The target is a fungal N-terminal domain-containing protein from leotiomyceta.

Target sequence: MDPLSITASIIAILQLTSKVIEYLGDVKDAPKERARLVTEASHINGLLLDLASHLAEGHLKELWYNTIKSLAAPNGALDQYKADLEKFQRKVVASGAGKVMHSLVWKFNKAEVDGMLSRMERLKSLILIALGMDHQ

Starting minibinder sequence: MNPRIKKIHKIMEKFFKKEAKKFQRIFKKLPLKNKRKVVKLFTGLLKQFEKNPELFESEEERELFREFVKELEKELEKAKKRKQ

All structures and binding effects described here are predicted by computation, and none has been measured.

## Step 1: Positions 23, 26 and 37

Does F23N/I26P/K37L make the binder–target association less stable? Yes, association is predicted to become less stable, so the starting design remains the template, the best design so far and the one each step modifies.

In the binder's first helix, Phe23 rests against target Gln15 and Ile26 against target Ser18. In its second, Lys37 lies across target Gly46, Leu49 and Asp50, forming a salt bridge with the aspartate. The variant cannot be placed reliably on the target. Lost packing, a helix-disrupting proline and a missing charge are all plausible causes, but this step cannot separate them.

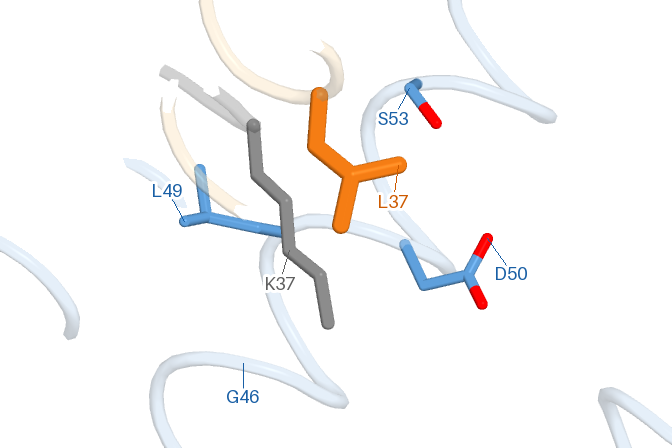
K37L is shown with target Gly46, Leu49, Asp50 and Ser53, with the old side chain in gray, the new one in orange and target residues in blue. Here and below, any dashes link polar atoms that lie close in one sampled model; the text follows the consensus of the predictions, so the two can differ.

## Step 2: Position 41

In terms of binding, is the L41R variant an improvement or a regression over the template? It is a large predicted regression, and leucine stays.

Binder Leu41, in the second helix, sits against target Ala52. With arginine there, no dependable binding arrangement emerges. A long, charged side chain probably fits poorly against this small nonpolar patch.

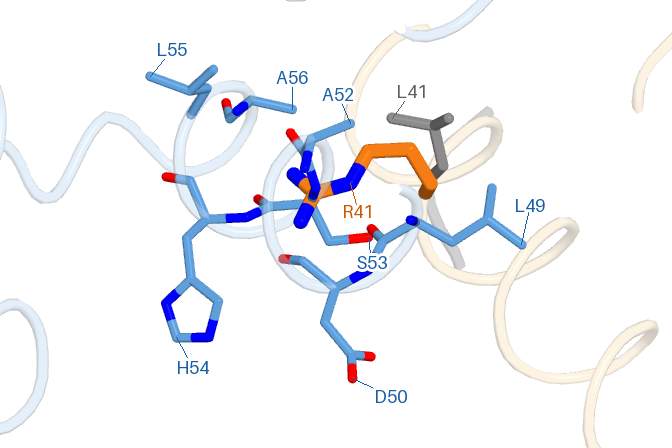
L41R is laid onto the earlier design's pose, near target Leu49, Ala52, Ser53 and Ala56.

## Step 3: Position 37

Is K37Y a gain-of-affinity mutation? No, it sharply reduces predicted affinity and is discarded.

Binder Lys37 offers both a flexible stem to lie over target Gly46 and Leu49 and a positive tip to pair with target Asp50. Tyrosine is bulky and uncharged, so it likely serves neither purpose well. Its own contacts are unknown because the variant's placement is uncertain.

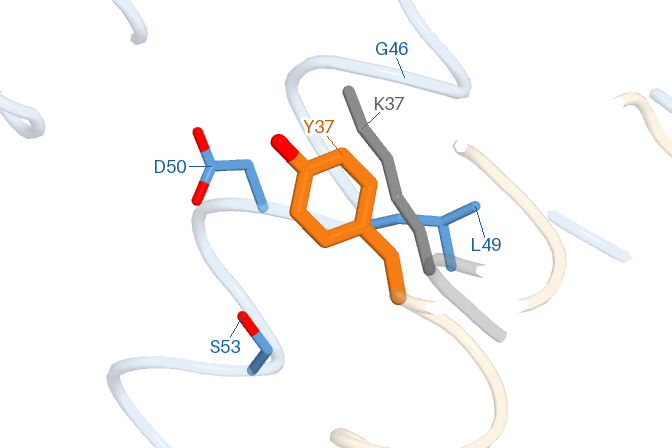
K37Y is shown with target Gly46, Leu49, Asp50 and Ser53.

## Step 4: Position 48

Does Q48R make the association less stable? No, the modelled association becomes more stable, and Arg48 enters the template.

Gln48, in the binder's second helix, leans on target Ala56 and hydrogen-bonds to its backbone. Arginine only grazes the target from Leu55 to Gly58, while binder Phe49 gains contact with target Leu4. That neighboring hydrophobic contact may help, but arginine's own contacts do not explain the gain.

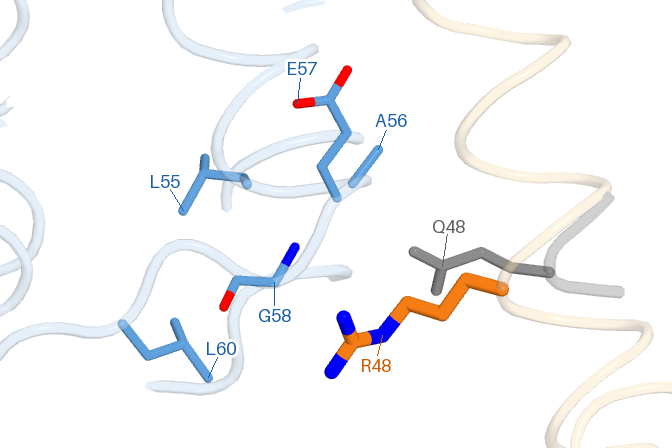
Q48R is shown with target Leu55, Ala56, Glu57 and Gly58.

## Step 5: Positions 15, 40 and 48

Is F15M/K40R/R48M an improvement or a regression in binding? It is a predicted regression, and none of these mutations is kept.

Binder Met15, like the phenylalanine before it, only brushes the target around Ile11. Arg40 turns a marginal contact into packing against target Ser53 and a salt bridge with target Glu57. Met48 reaches target Leu4, as does binder Ile5, while Phe49 loses its hold there. Binder Asn34 also gains a hydrogen bond to the backbone of target Ser42. Displacing Phe49 may outweigh these additions, although no single mutation can be blamed.

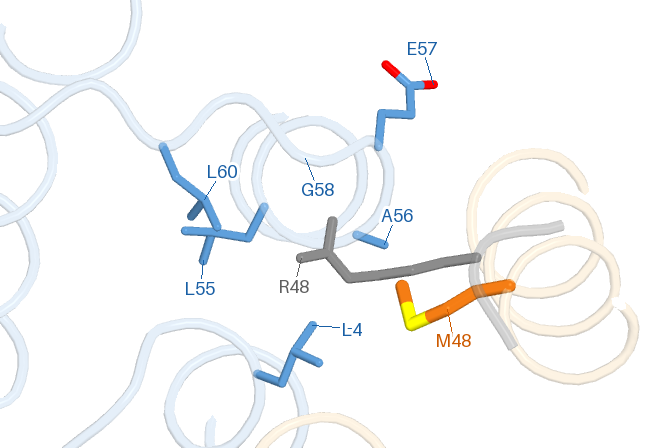
R48M is shown with target Leu4, Leu55, Ala56 and Glu57.

## Step 6: Position 38

Is V38A a gain-of-affinity mutation? Yes, predicted affinity improves greatly, and Ala38 joins the template.

At this position in the binder's second helix, valine and alanine both touch target Leu49. With alanine, binder Asn34, a turn away, gains a hydrogen bond to the backbone of target Ser42. The smaller side chain may let the helix settle more snugly, and alanine also generally favors a helix more than the beta-branched valine does.

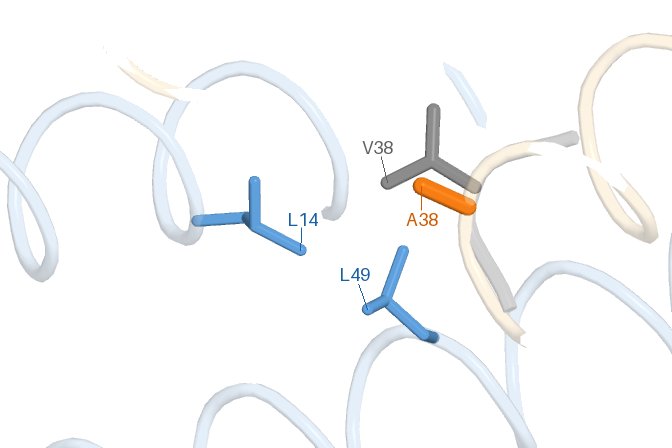
V38A is shown with target Leu14 and Leu49.

## Step 7: Position 22

Does K22E destabilize the association? No, the complex is predicted to be more stable, and Glu22 is carried forward.

Lys22, in the binder's first helix, makes only slight contact with target Gln15. Glutamate instead forms a salt bridge with target Lys19. This charge pairing probably accounts for the gain, even though binder Arg25 now brings its own positive charge close to that lysine.

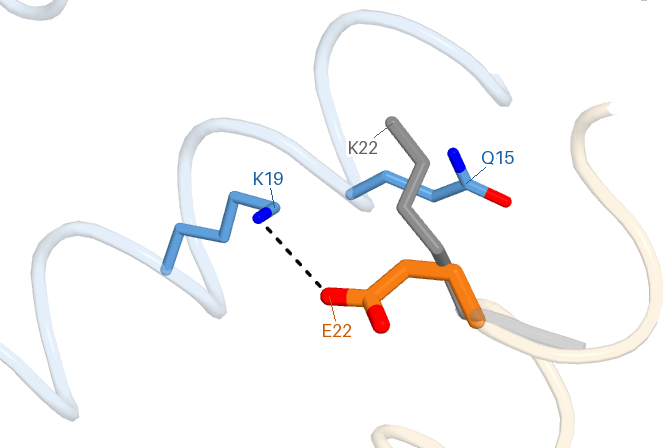
K22E is shown with target Gln15 and Lys19.

## Step 8: Position 31

For binding, is P31A an improvement or a regression over the template? It is a severe predicted regression, so proline stays.

Binder Pro31 lies in the loop between the first and second helices and hardly reaches target Ser42, yet the alanine variant has no reliable bound position. So faint a contact cannot explain the loss. Proline's rigid backbone may hold the loop in a shape that presents both helices to the target.

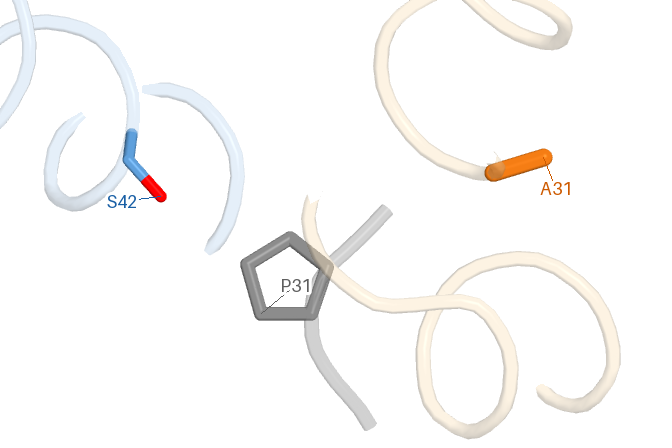
P31A is laid onto the earlier design's pose, beside target Ser42.

## Step 9: Position 34

Does N34Y bring a gain in affinity? No, computed affinity falls steeply, and the template keeps Asn34.

This asparagine, early in the binder's second helix, touches target Leu49 and hydrogen-bonds to the backbone of target Ser42. Tyrosine preserves those interactions and adds packing against target Ser42 and Gly46, but binder Ala38 loses contact with Leu49. The large ring may prop the helix away from the target, spoiling the wider fit.

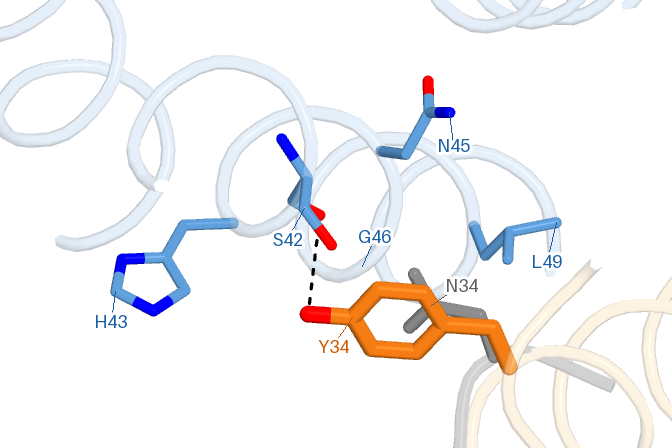
N34Y is shown with target Ser42, Asn45, Gly46 and Leu49.

## Step 10: Position 73

Does E73K make the association less stable? No, predicted stability is about the same, and the template is unchanged.

Position 73 is in the binder's third helix, where neither glutamate nor lysine makes lasting contact with the target. Distance from the interface probably explains why a full charge reversal is tolerated.

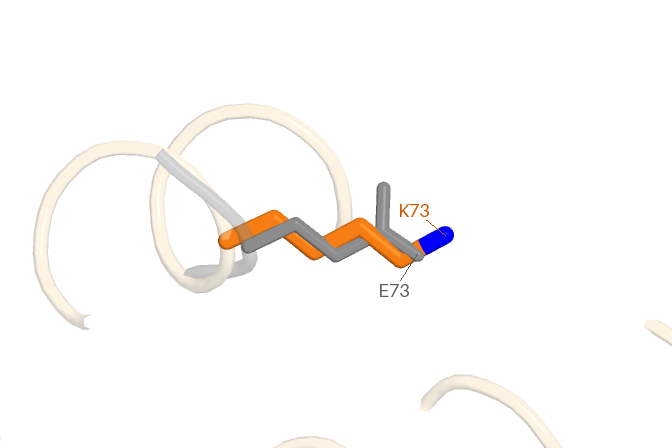
E73K is shown with no target residue close enough to draw.

## Step 11: Positions 8, 37 and 41

Is I8F/K37R/L41V an improvement or a regression in binding? It is a large predicted regression, and the variant is dropped.

Binder Phe8 keeps isoleucine's contact with target Leu4 and adds target Asp2. Arg37 reproduces lysine's packing and its salt bridge with target Asp50. Val41 meets target Ala52 and Ser53, whereas leucine in the template reaches Ile11 and Ala52. Elsewhere, binder Lys40 gains contact with target Ser53, and Asn34 loses its bond to target Ser42. The new shapes may shift the second helix, but their separate effects are unresolved.

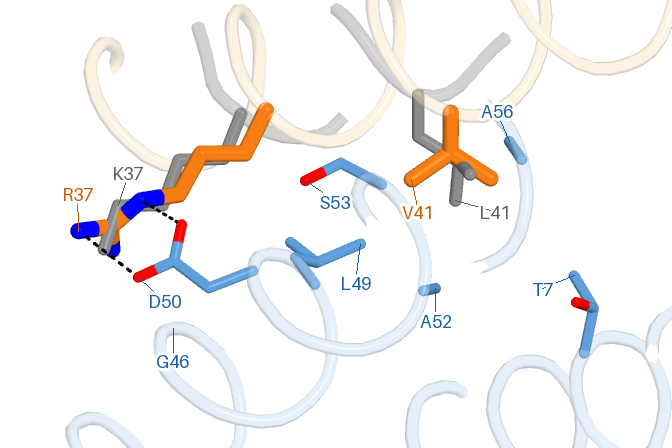
K37R and L41V are shown with target Gly46, Leu49, Asp50, Ala52 and Ser53.

## Step 12: Position 7

Is K7A a gain-of-affinity mutation? No, predicted affinity is essentially unchanged, and Lys7 remains.

In the binder's first helix, Lys7 hydrogen-bonds to target Ser5, while alanine makes no persistent contact. The bond appears to be worth little, perhaps because water can satisfy both partners equally well.

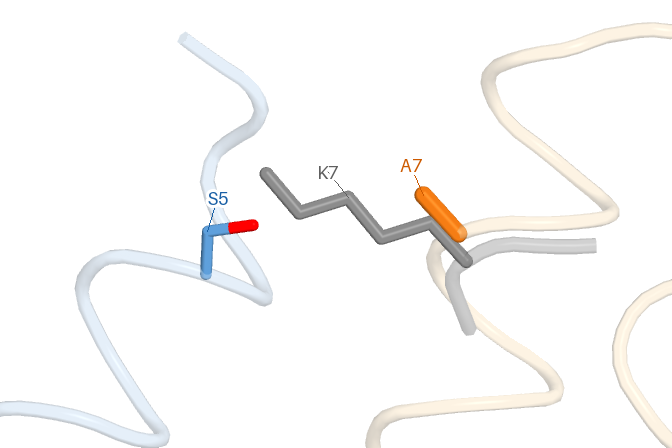
K7A is shown with target Ser5.

## Step 13: Position 41

Does L41I make the association less stable? Yes, the modelled association weakens, so Leu41 is retained.

Isoleucine keeps contact with target Ala52 but trades target Ile11 for Leu49 and Ser53. Binder Leu45 gains target Leu4, while binder Lys37 slips off target Gly46 and the hydrogen bonds to target Ser5 and Ser42 disappear. Leucine and isoleucine are equal in size, so branching next to the backbone is the likely problem. Valine in step 11 branches the same way and also misses Ile11.

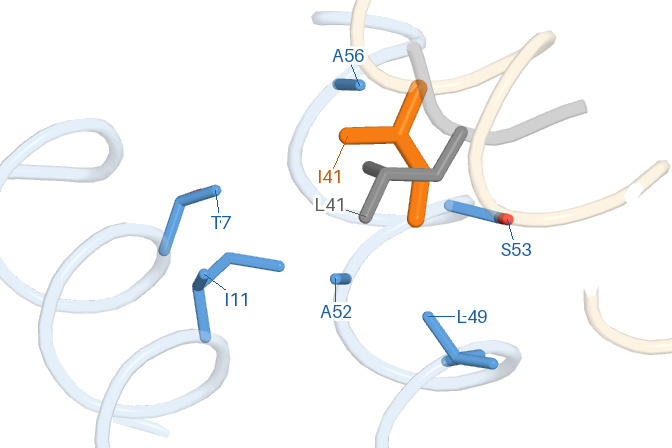
L41I is shown with target Ile11, Leu49, Ala52 and Ser53.

## Step 14: Position 15

In terms of binding, is F15Y an improvement or a regression? Neither; it is predicted to perform on par, and the template keeps Phe15.

Either ring, projecting from the binder's first helix, merely skims target Ile11 and Gln15, and the added hydroxyl seems to find no partner. Binder Leu45 gains contact with target Thr7 and Lys7 loses its bond to target Ser5, with no clear net effect.

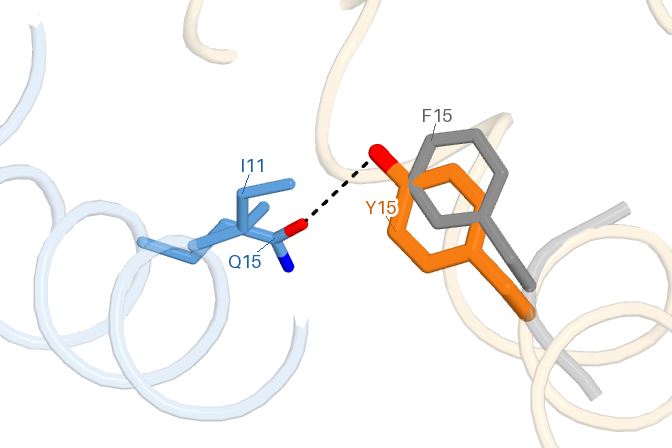
F15Y is shown with target Ile11 and Gln15.

## Step 15: Position 48

Does R48Q raise affinity? No, computed affinity stays about the same, and Arg48 remains.

In the current template, binder Arg48 hydrogen-bonds to the backbone of target Ala56, while the restored glutamine only brushes target Ala56 and Glu57. Reversing step 4 now costs little, which suggests that arginine's advantage depends on the rest of the design.

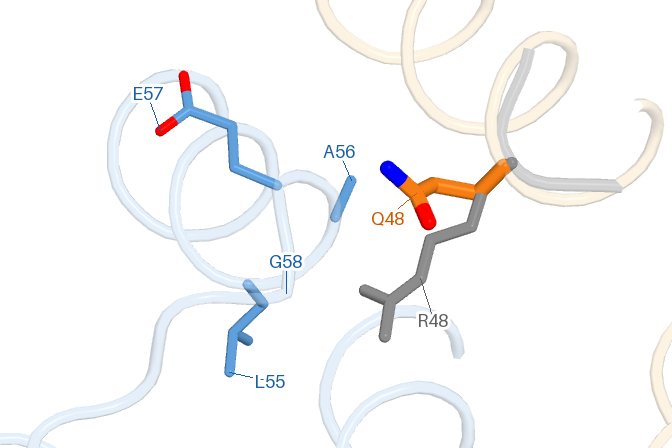
R48Q is shown with target Leu55, Ala56, Glu57 and Gly58.

## Step 16: Position 11

Does I11T make the complex less stable? No, expected stability is about the same, and the mutation is not adopted.

Binder Ile11, in the first helix, lightly touches target Ser5 and Ala8, and threonine is similarly loose against target Leu4 and Ala8. There is probably little packing here for a smaller, more polar side chain to lose.

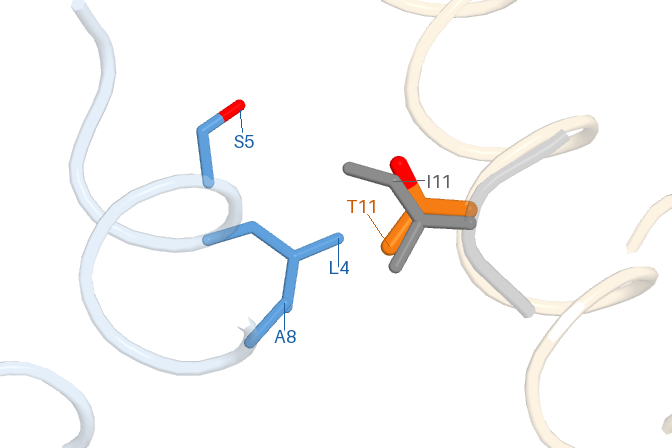
I11T is shown with target Leu4, Ser5 and Ala8.

## Step 17: Positions 19, 26 and 30

Is E19D/I26L/L30W an improvement or a regression in binding? It is a predicted improvement, and the variant becomes the template.

Binder Glu19 scarcely reaches target Gln15, whereas Asp19 makes a backbone hydrogen bond with it. Ile26 lies against target Gln15 and Ser18, while Leu26 covers target Ser18, Lys19 and Glu22. In the binder's loop, Leu30 only skims target Ser18 and Asn45, but Trp30 hydrogen-bonds to Ser18 and rests on target Leu49. Tryptophan's broad ring and NH group plausibly suit this mixed polar and nonpolar surface.

Elsewhere, binder Ile11 settles against target Ala8, and Lys37 bonds to the backbone of target Gly46. In exchange, binder Phe23, Ala38 and Leu41 lose contact with target Leu14, Leu49 and Ile11, respectively, and binder Glu22 approaches the like-charged target Glu22. The gain can be credited only to the mutations as a group.

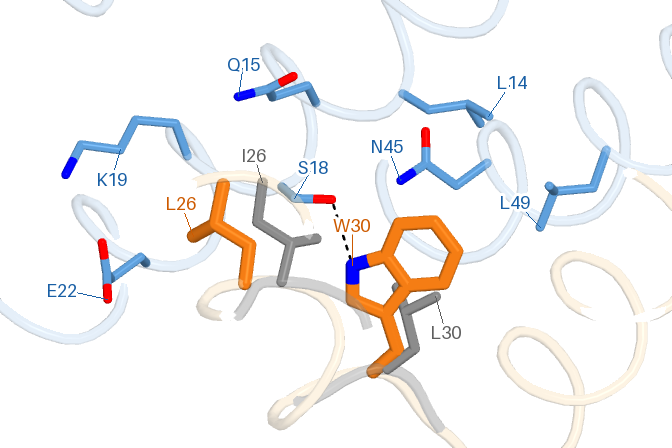
I26L and L30W are shown with target Gln15, Ser18, Lys19, Glu22, Asn45 and Leu49.

## What the target wants

The best design overall carries E19D/K22E/I26L/L30W/V38A/Q48R. It is predicted to bind far better than the starting design, and its interface is modelled with confidence.

Final sequence: MNPRIKKIHKIMEKFFKKDAKEFQRLFKKWPLKNKRKAVKLFTGLLKRFEKNPELFESEEERELFREFVKELEKELEKAKKRKQ

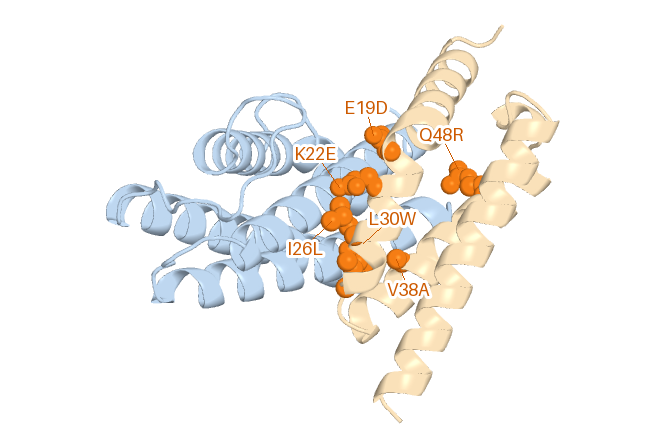
The final complex is shown with the target in pale blue, the binder in pale orange and the side chains that differ from the start as orange spheres.

The predictions favor a closely fitted second helix along the target stretch from Ser42 to Ala56. On the binder, that means a compact asparagine at 34, lysine at 37 to pair with target Asp50, a small alanine at 38 and leucine at 41 against target Ala52. Hydrophobic side chains extend the modelled interface, with binder Phe42 on target Ile11, Leu45 on target Thr7 and Ala56, and binder Ile8, Phe49 and Leu55 around target Leu4.

In the binder's first helix and loop, they favor an acid at 22 facing target Lys19, proline at 31, and Asp19, Leu26 and Trp30 as a set. Binder Phe23 covers target Gln15, while the positive Arg25 and Lys29 pair with target Glu22. Binder positions 7, 11, 15 and 73 tolerate the single mutations tried, and the preference at 48 depends on context.

The changes to avoid, according to the predictions, are a bulky ring such as tyrosine at binder position 34 or 37, arginine or a beta-branched side chain at 41, and loss of the loop proline.